# Substitutions in a minibinder against a GCN5-related N-acetyltransferase

The target is a GCN5-related N-acetyltransferase from Methanolacinia.

Target sequence: MTRDINFREVTEDDLEVMNSLVNDEDIARFLDLIPPVPMSKTIDFWEFAVSRGAMWWAILIGNDVIGSVGVVPEDPDGKMSHVGVMFVYLLKDHRGLGYGGIAIDHALFMADVSGLKRIECLAAEGNSRAIALYLEKGFLIEGVKKGAFYDGEKYSDVIMMAKIL

Starting binder sequence: MPPIDRGTNLELAELAAAIVFEYVKVLMGEKAAKRNAKKVKERLERMIARGEPVVNNVRSLVKGAVKVIPEEEAKKLEKEFDRLAKKVE

Backbone model:
């Protein structure tokens, strides 16, 4: 297993690269996004993430961005202020090599550092690799959002998962 | 509730900073390591000021960090954690 993976905090200058990741067909098929995803949508997400104090990283091998991982805290003024929502995705050619597990471990560690106590994630029903990986990392399935995704042809479910830190 | 051992919990907050520094240095570099070590120390110090023990927070950080940091450094941090945890548990 290679150990040259690293993480870099996403800044405004990275948003074009981040937009290109979610426009990748093999990434987008598992996300609540339908390409082409306009740059304005990526900017809107970034502004929201900043407003919540999100931790958002590019995943790198050397200088090459191979994916992204992040944790977006819930509203700090509500009953869910201890909760964060995690996302992770990798370019297809970098999957199945252990990098996803390292990225999830990093997100969970940094969430713990920040004081979050519950981490939630969503997985498209067909993303069996991600679901299996979340289970391995100690996430539990808490429910199914029936028919929550519509891709223009068919409806599919979204799996609700969480880990208590 | 009995008052916590403030001195030992402050040593645990310092250890947390060292753990986070080593972990973040490996994955994100020294600049990010310094910033995040300071943040975790300050958060744990605020908990201690409120009378909250931090031993379980530091235990969790040790468990996560040993997966990533060099074995020699991990052994040093684990040994120091064990020593401090004994004083408060």
């Amino acid at each position: 297993m290679t150990r040259d993976i690293n993480f870099r905090e996403v800044t405004e200058d990275d948003l074009e690269v981040m937009n290109s990741l979610v426009n990748d067909e093999d990434i987008a098929r598992f996300l609540d996004l339908i390409p082409p995803v306009p740059m304005s949508k990526t900017i809107d997400f970034w502004e929201f993430a900043v407003s919540r104090g999100a931790m958002w990283w590019a995943i790198l091998i050397g200088n090459d961005v191979i994916g992204s991982v992040g944790v977006v805290p819930e509203d700090p003024d509500g009953k869910m202020s201890h909760v964060g929502v995690m996302f992770v995705y990798l370019l297809k050619d970098h999957r199945g090599l252990g990098y996803g597990g390292i990225a999830i471990d990093h997100a969970l560690f940094m969430a713990d550092v920040s004081g979050l106590k519950r981490i939630e994630c969503l997985a498209a029903e067909g993303n069996s690799r991600a679901i299996a990986l979340y289970l391995e990392k100690g996430f539990l399935i808490e429910g199914v959002k029936k028919g929550a995704f519509y891709d223009g042809e068919k409806y599919s479910d979204v799996i609700m998962m969480a880990k208590i830190l | 509730m009995p008052p916590i051992d403030r001195g030992t919990n402050l040593e645990l907050a310092e250890l947390a900073a060292a753990i986070v520094f080593e972990y973040v240095k490996v994955l994100m570099g020294e600049k990010a390591a310094k910033r995040n070590a300071k943040k975790v120390k300050e958060r744990l110090e605020r908990m201690i000021a409120r009378g909250e023990p931090v031993v379980n927070n530091v235990r969790s950080l040790v468990k996560g960090a040993v997966k990533v940091i060099p074995e020699e450094e991990a052994k040093k941090l684990e040994k120091e954690f064990d020593r401090l945890a004994k004083k408060v548990e």

All structures and effects on binding here are computed, so treat them as plausible predictions and not as measurements.

## Round 1: R43->T

Does R43->T leave the binder holding the target better or worse than the starting design? Far worse, by prediction.

From the binder's second helix, R43 hydrogen-bonds to the backbone of target D112 and V113 and rests against S114 and G115, where a target helix ends. Threonine keeps no stable contact and is probably too short to reach. The starting design remains the incumbent, the best so far.

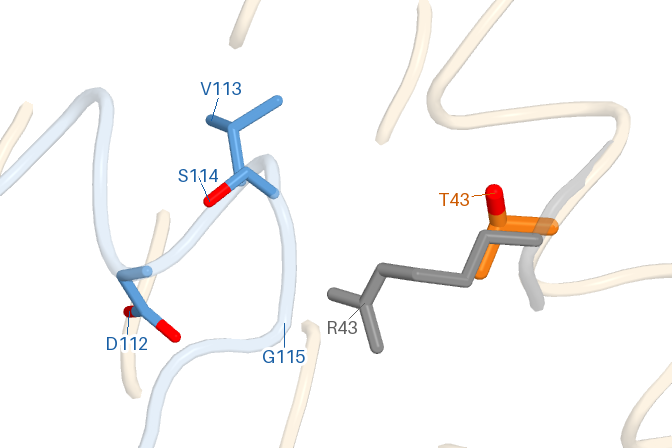
R43->T beside target D112, V113, S114 and G115, with the old side chain gray, the new one orange and target residues blue. Here and below, any dashes link polar atoms that lie close in one sampled model; a bond that most other predictions lack is treated as absent in the text.

## Round 2: L61->R

Might the L61->R variant be expected to bind more poorly? Yes, much poorer binding is expected.

L61, on the binder's third helix, lies against target F109, D112 and V113. Arginine trades that packing for hydrogen bonds to the backbone of D112 and V113. Binder R43 already uses those partners, so a second long, positive side chain may crowd the site.

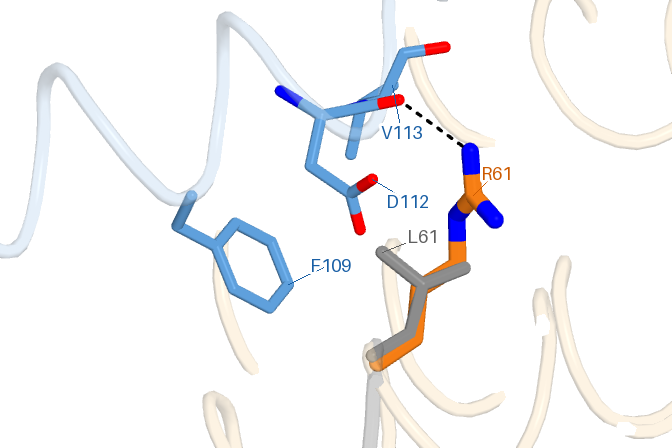
L61->R beside target F109, D112 and V113.

## Round 3: M28->K

Say we put M28->K into the binder: gain, loss or no real change? A large predicted loss.

M28, on the first helix, nestles among target F7, E9, W57 and H106. With lysine, the binder cannot be placed reliably. This largely aromatic patch probably suits a flexible, uncharged chain better than a charge that must shed water.

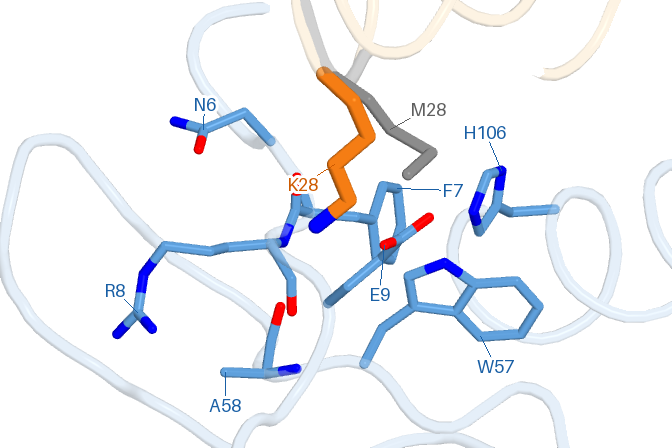
M28->K, overlaid on the earlier pose, near target F7, E9, W57 and H106.

## Round 4: G64->M

Is binding better or worse after G64->M? It is predicted to be far worse.

G64, on the binder's third helix, only grazes target F109, and the methionine variant has no dependable bound position. There may be too little room here for a long side chain.

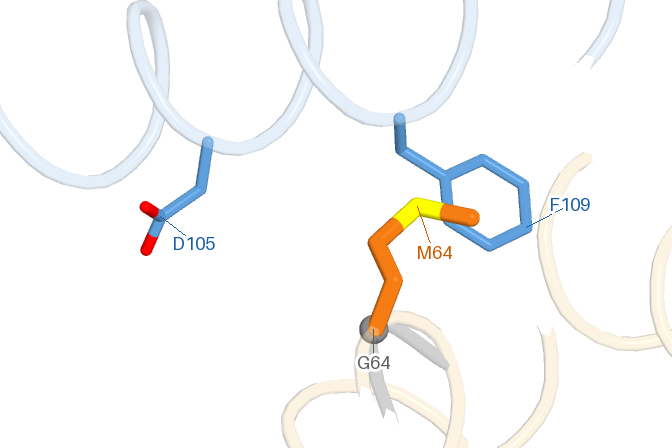
G64->M, overlaid on the earlier pose, near target D105 and F109.

## Round 5: L27->M and M28->F

Should we expect weaker binding from L27->M with M28->F? Yes, the modelled binding is far weaker.

Binder L27 touches target F7 and H106, and its backbone hydrogen-bonds to that of F7, a strand residue. Changing it along with neighbouring M28 leaves the binder's placement uncertain. A rigid ring may fit poorly where methionine can bend, but either substitution could be responsible.

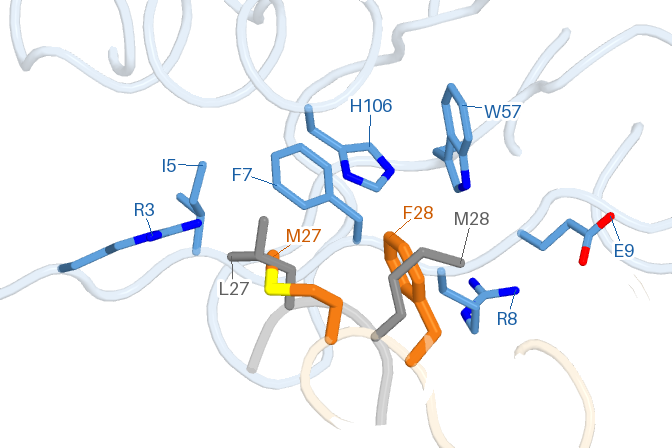
L27->M and M28->F near target I5, F7, E9, W57 and H106.

## Round 6: L61->V

Suppose we make L61->V: does binding rise, fall or hold steady? It is predicted to fall.

Valine keeps leucine's contact with target F109 but gives up D112 and V113, and binder R43 loses its hydrogen bond to the D112 backbone. Valine branches close to the backbone, which may sit awkwardly in this helix.

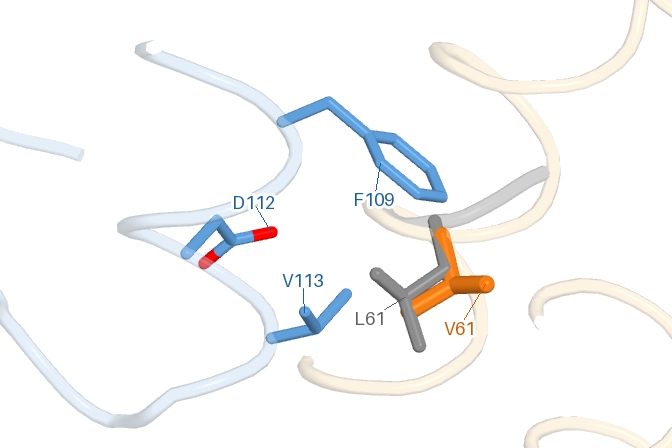
L61->V beside target F109, D112 and V113.

## Round 7: M28->W and V40->A

Do M28->W and V40->A leave binding better or worse than the incumbent's? Far worse, as computed.

Tryptophan brings much more bulk to the site by target F7 and W57, while alanine trims a second-helix side chain that touches target V113. No trustworthy arrangement of the complex emerges. Crowding, lost packing or both could be the cause.

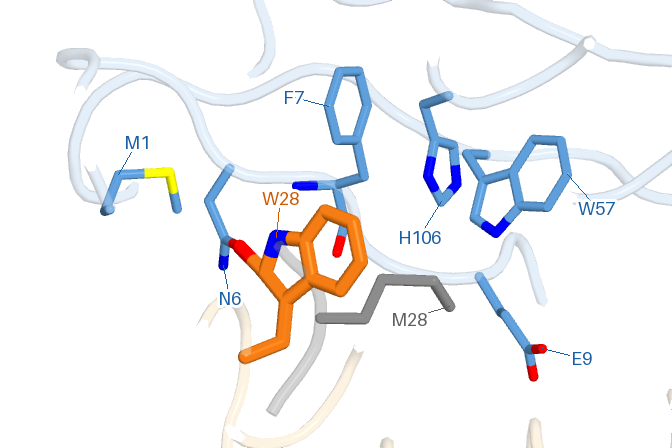
M28->W near target F7, E9, W57 and H106.

## Round 8: V20->H

Might V20->H weaken binding? Yes, it is expected to weaken it greatly.

V20, on the binder's first helix, meets the hydrophobic target residues F109 and V113. With histidine, it is unclear where the binder sits. A larger, polar ring probably matches this greasy surface poorly.

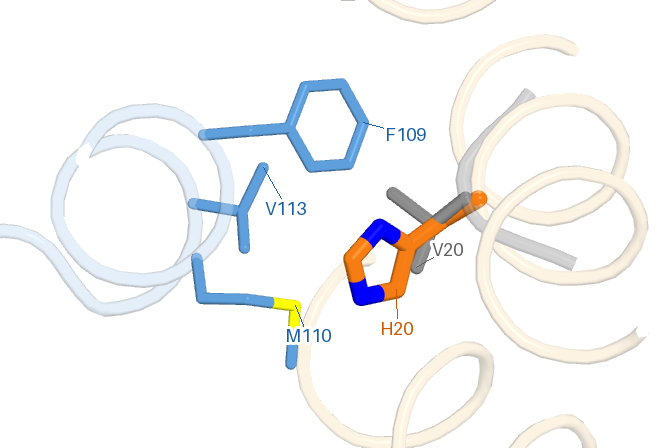
V20->H near target F109, M110 and V113.

## Round 9: R43->M

Say we introduce R43->M: gain, loss or little difference? A large loss is predicted.

Methionine only brushes target V113, S114 and G115, and arginine's hydrogen bonds to the target backbone are gone. Taken with threonine, this suggests that length is not enough. The carbonyls exposed at the end of a helix generally favor a positively charged hydrogen-bond donor.

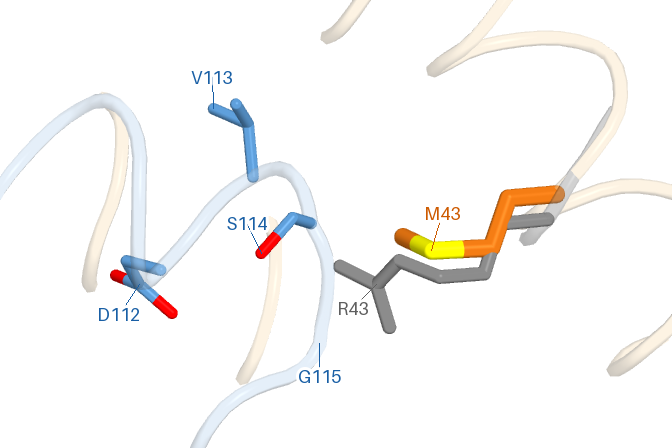
R43->M beside target D112, V113, S114 and G115.

## Round 10: R35->E and R43->K

Does the binder fare better or worse with R35->E and R43->K? Its predicted binding is far worse.

R35, on the second helix, forms a salt bridge with target E9, whereas glutamate puts like charges together. Lysine at binder position 43 keeps the hydrogen bond to target V113 but not to D112. Binder V20 also loses contact with V113, and binder L61 with D112. Repulsion is a plausible contributor, though its share cannot be separated.

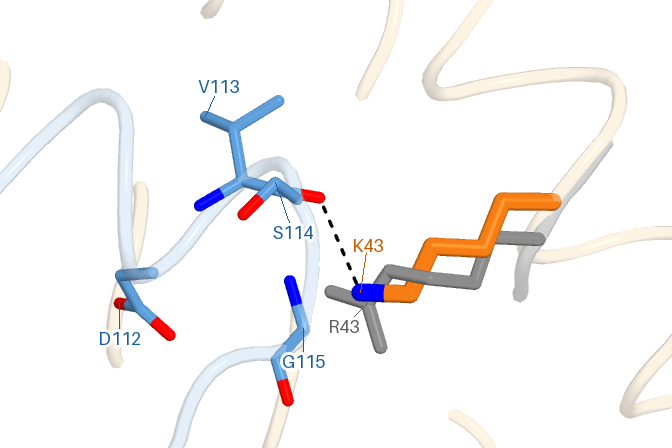
R43->K beside target D112, V113, S114 and G115.

## Round 11: I48->V and L61->N

Would I48->V with L61->N be expected to bind more poorly? No, it is predicted to bind better, and both substitutions pass into the new incumbent.

The contacts do not explain this. Binder position 48, on the second helix, has no lasting contact with the target before or after. N61 only skims target F109, D112 and V113, where leucine packs, and binder R43 loses its hydrogen bond to target D112 and its contact with G115. Neither substitution can be credited alone.

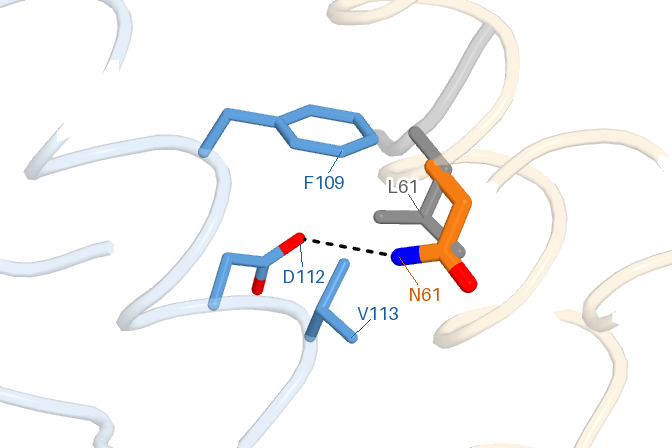
L61->N beside target F109, D112 and V113.

## Round 12: Y23->N

Suppose the incumbent receives Y23->N: gain, loss or no real change? A large computed loss.

Y23, on the binder's first helix, hydrogen-bonds to target H106 and lies against H106, F109 and M110. With asparagine the binder shifts: N23 meets target L140 and I141, hydrogen-bonding to the I141 backbone, and binder L27 lets go of target F7 and H106. The tyrosine seems to hold this helix in place.

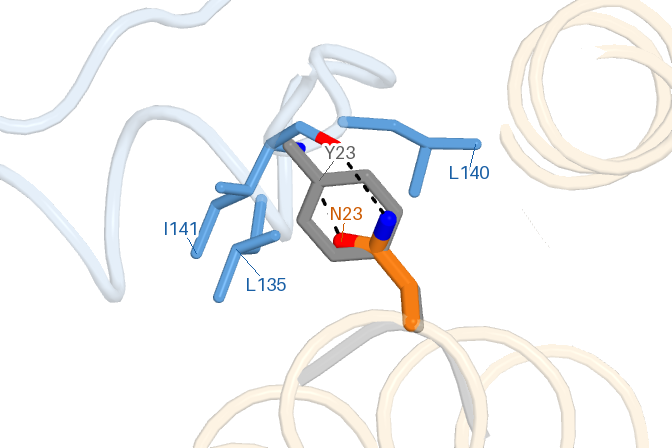
Y23->N, with the old binder overlaid on the new pose, near target L135, L140 and I141.

## Round 13: R43->I and G64->W

Is binding stronger or weaker with R43->I and G64->W? Far weaker, by prediction.

In the incumbent, R43 still hydrogen-bonds to the backbone of target V113, which isoleucine's side chain cannot do. Tryptophan adds a large ring where glycine lightly meets target F109. The variant finds no convincing placement, in keeping with earlier losses at both positions.

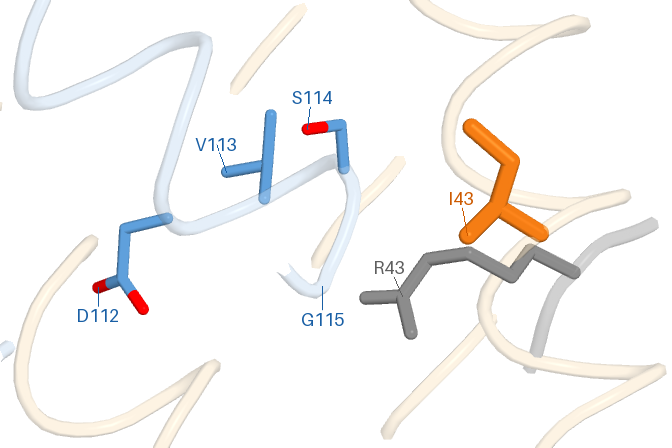
R43->I near target D112, V113, S114 and G115.

## Round 14: M28->L and N36->S

Might M28->L with N36->S bind more poorly? Yes, much poorer binding is expected.

N36, on the binder's second helix, hydrogen-bonds to target E9 and touches M110. The variant's position is too uncertain to read contacts from. Serine may fall short of those partners, or branched leucine may fail to follow methionine's path beside target F7 and W57.

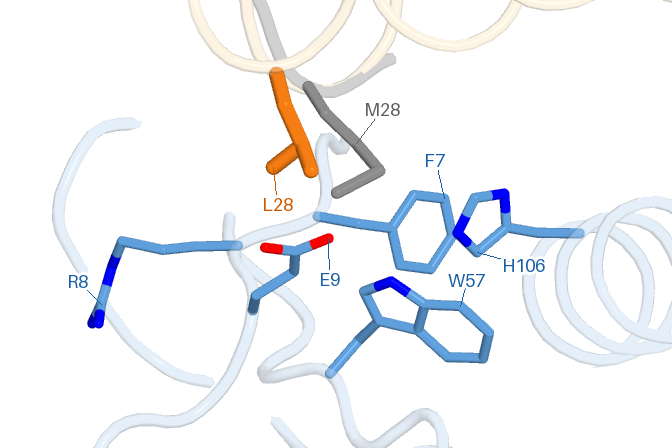
M28->L, overlaid on the earlier pose, near target F7, E9, W57 and H106.

## Round 15: N36->W

Say we build in N36->W: gain, loss or no real change? A predicted gain, and this variant becomes the incumbent.

Tryptophan keeps the hydrogen bond to target E9 and the contact with M110, and also reaches M55 and V113. Binder R43 regains contact with target G115. The indole probably suits this spot because it offers a donor to the glutamate while covering the hydrophobic surface nearby.

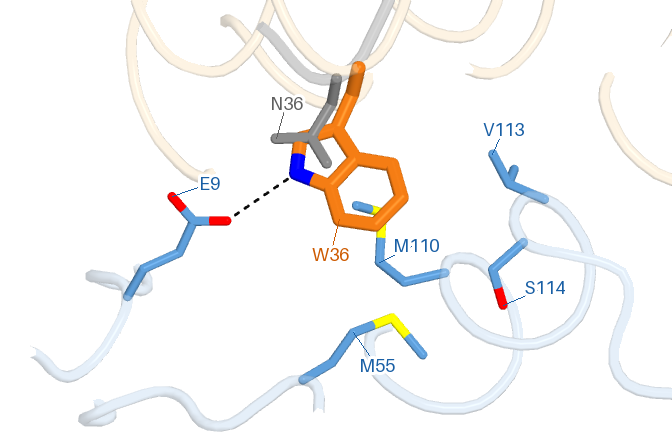
N36->W beside target E9, M55, M110 and V113.

## Round 16: W36->I

Does W36->I leave binding better or worse than the incumbent's? Worse, as modelled, so tryptophan stays.

Isoleucine retains target M110 but loses M55, V113 and the hydrogen bond to E9. Binder Y23 also loses contact with M110. Hydrophobic character alone seems unable to replace the indole's reach and hydrogen bond.

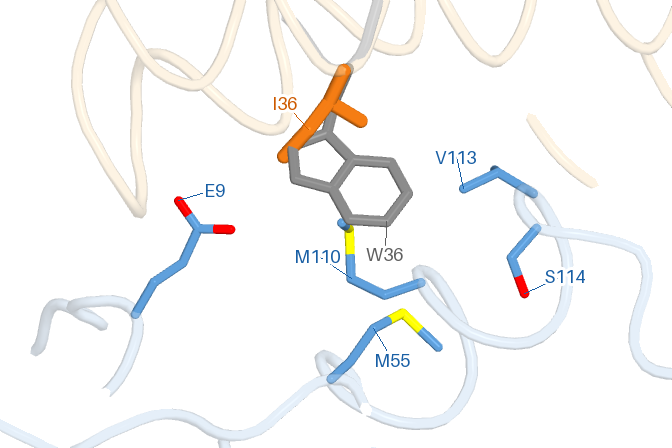
W36->I beside target E9, M55, M110 and V113.

## The final design and what the target wants

The best design carries I48->V, L61->N and N36->W, and is predicted to bind far better than the start, with a confidently modelled interface.

Final binder sequence: MPPIDRGTNLELAELAAAIVFEYVKVLMGEKAAKRWAKKVKERLERMVARGEPVVNNVRSNVKGAVKVIPEEEAKKLEKEFDRLAKKVE

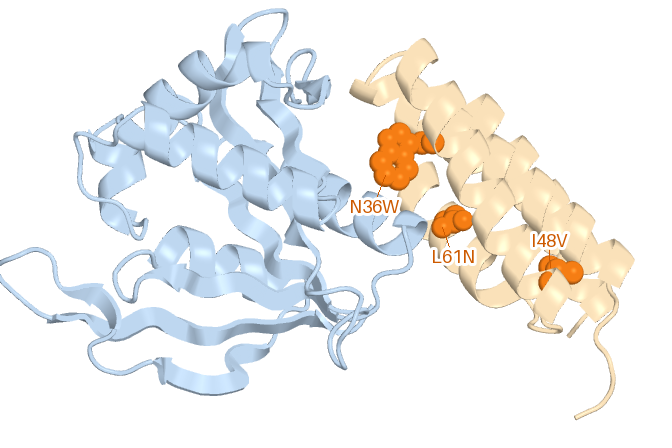
The final complex, with the target pale blue, the binder pale orange and side chains that differ from the start as orange spheres.

The predictions favor covering target F109, M110 and V113 with compact hydrophobic side chains, here binder V20, V24, V40 and A65. They also favor aromatics that can hydrogen-bond: binder Y23 at target H106, and binder W36 between target E9 and the surface around M55. Binder L27 pairs with the backbone of target F7, and flexible M28 fits beside target W57. Every variant replacing M28 fares far worse, although only lysine is tested alone.

Among polar contacts, the favored design sets binder R35 against target E9, binder S60 against target D112, and binder R43 against the backbone of D112 and V113. Binder position 61 need not pack tightly, since asparagine serves there, at least alongside V48.

On the binder, the predictions argue against histidine at 20, a small polar residue at 23, lysine at 28, isoleucine in place of W36, replacing R43, arginine or valine at 61, and bulk at 64. A negative charge facing target E9 is probably also best avoided.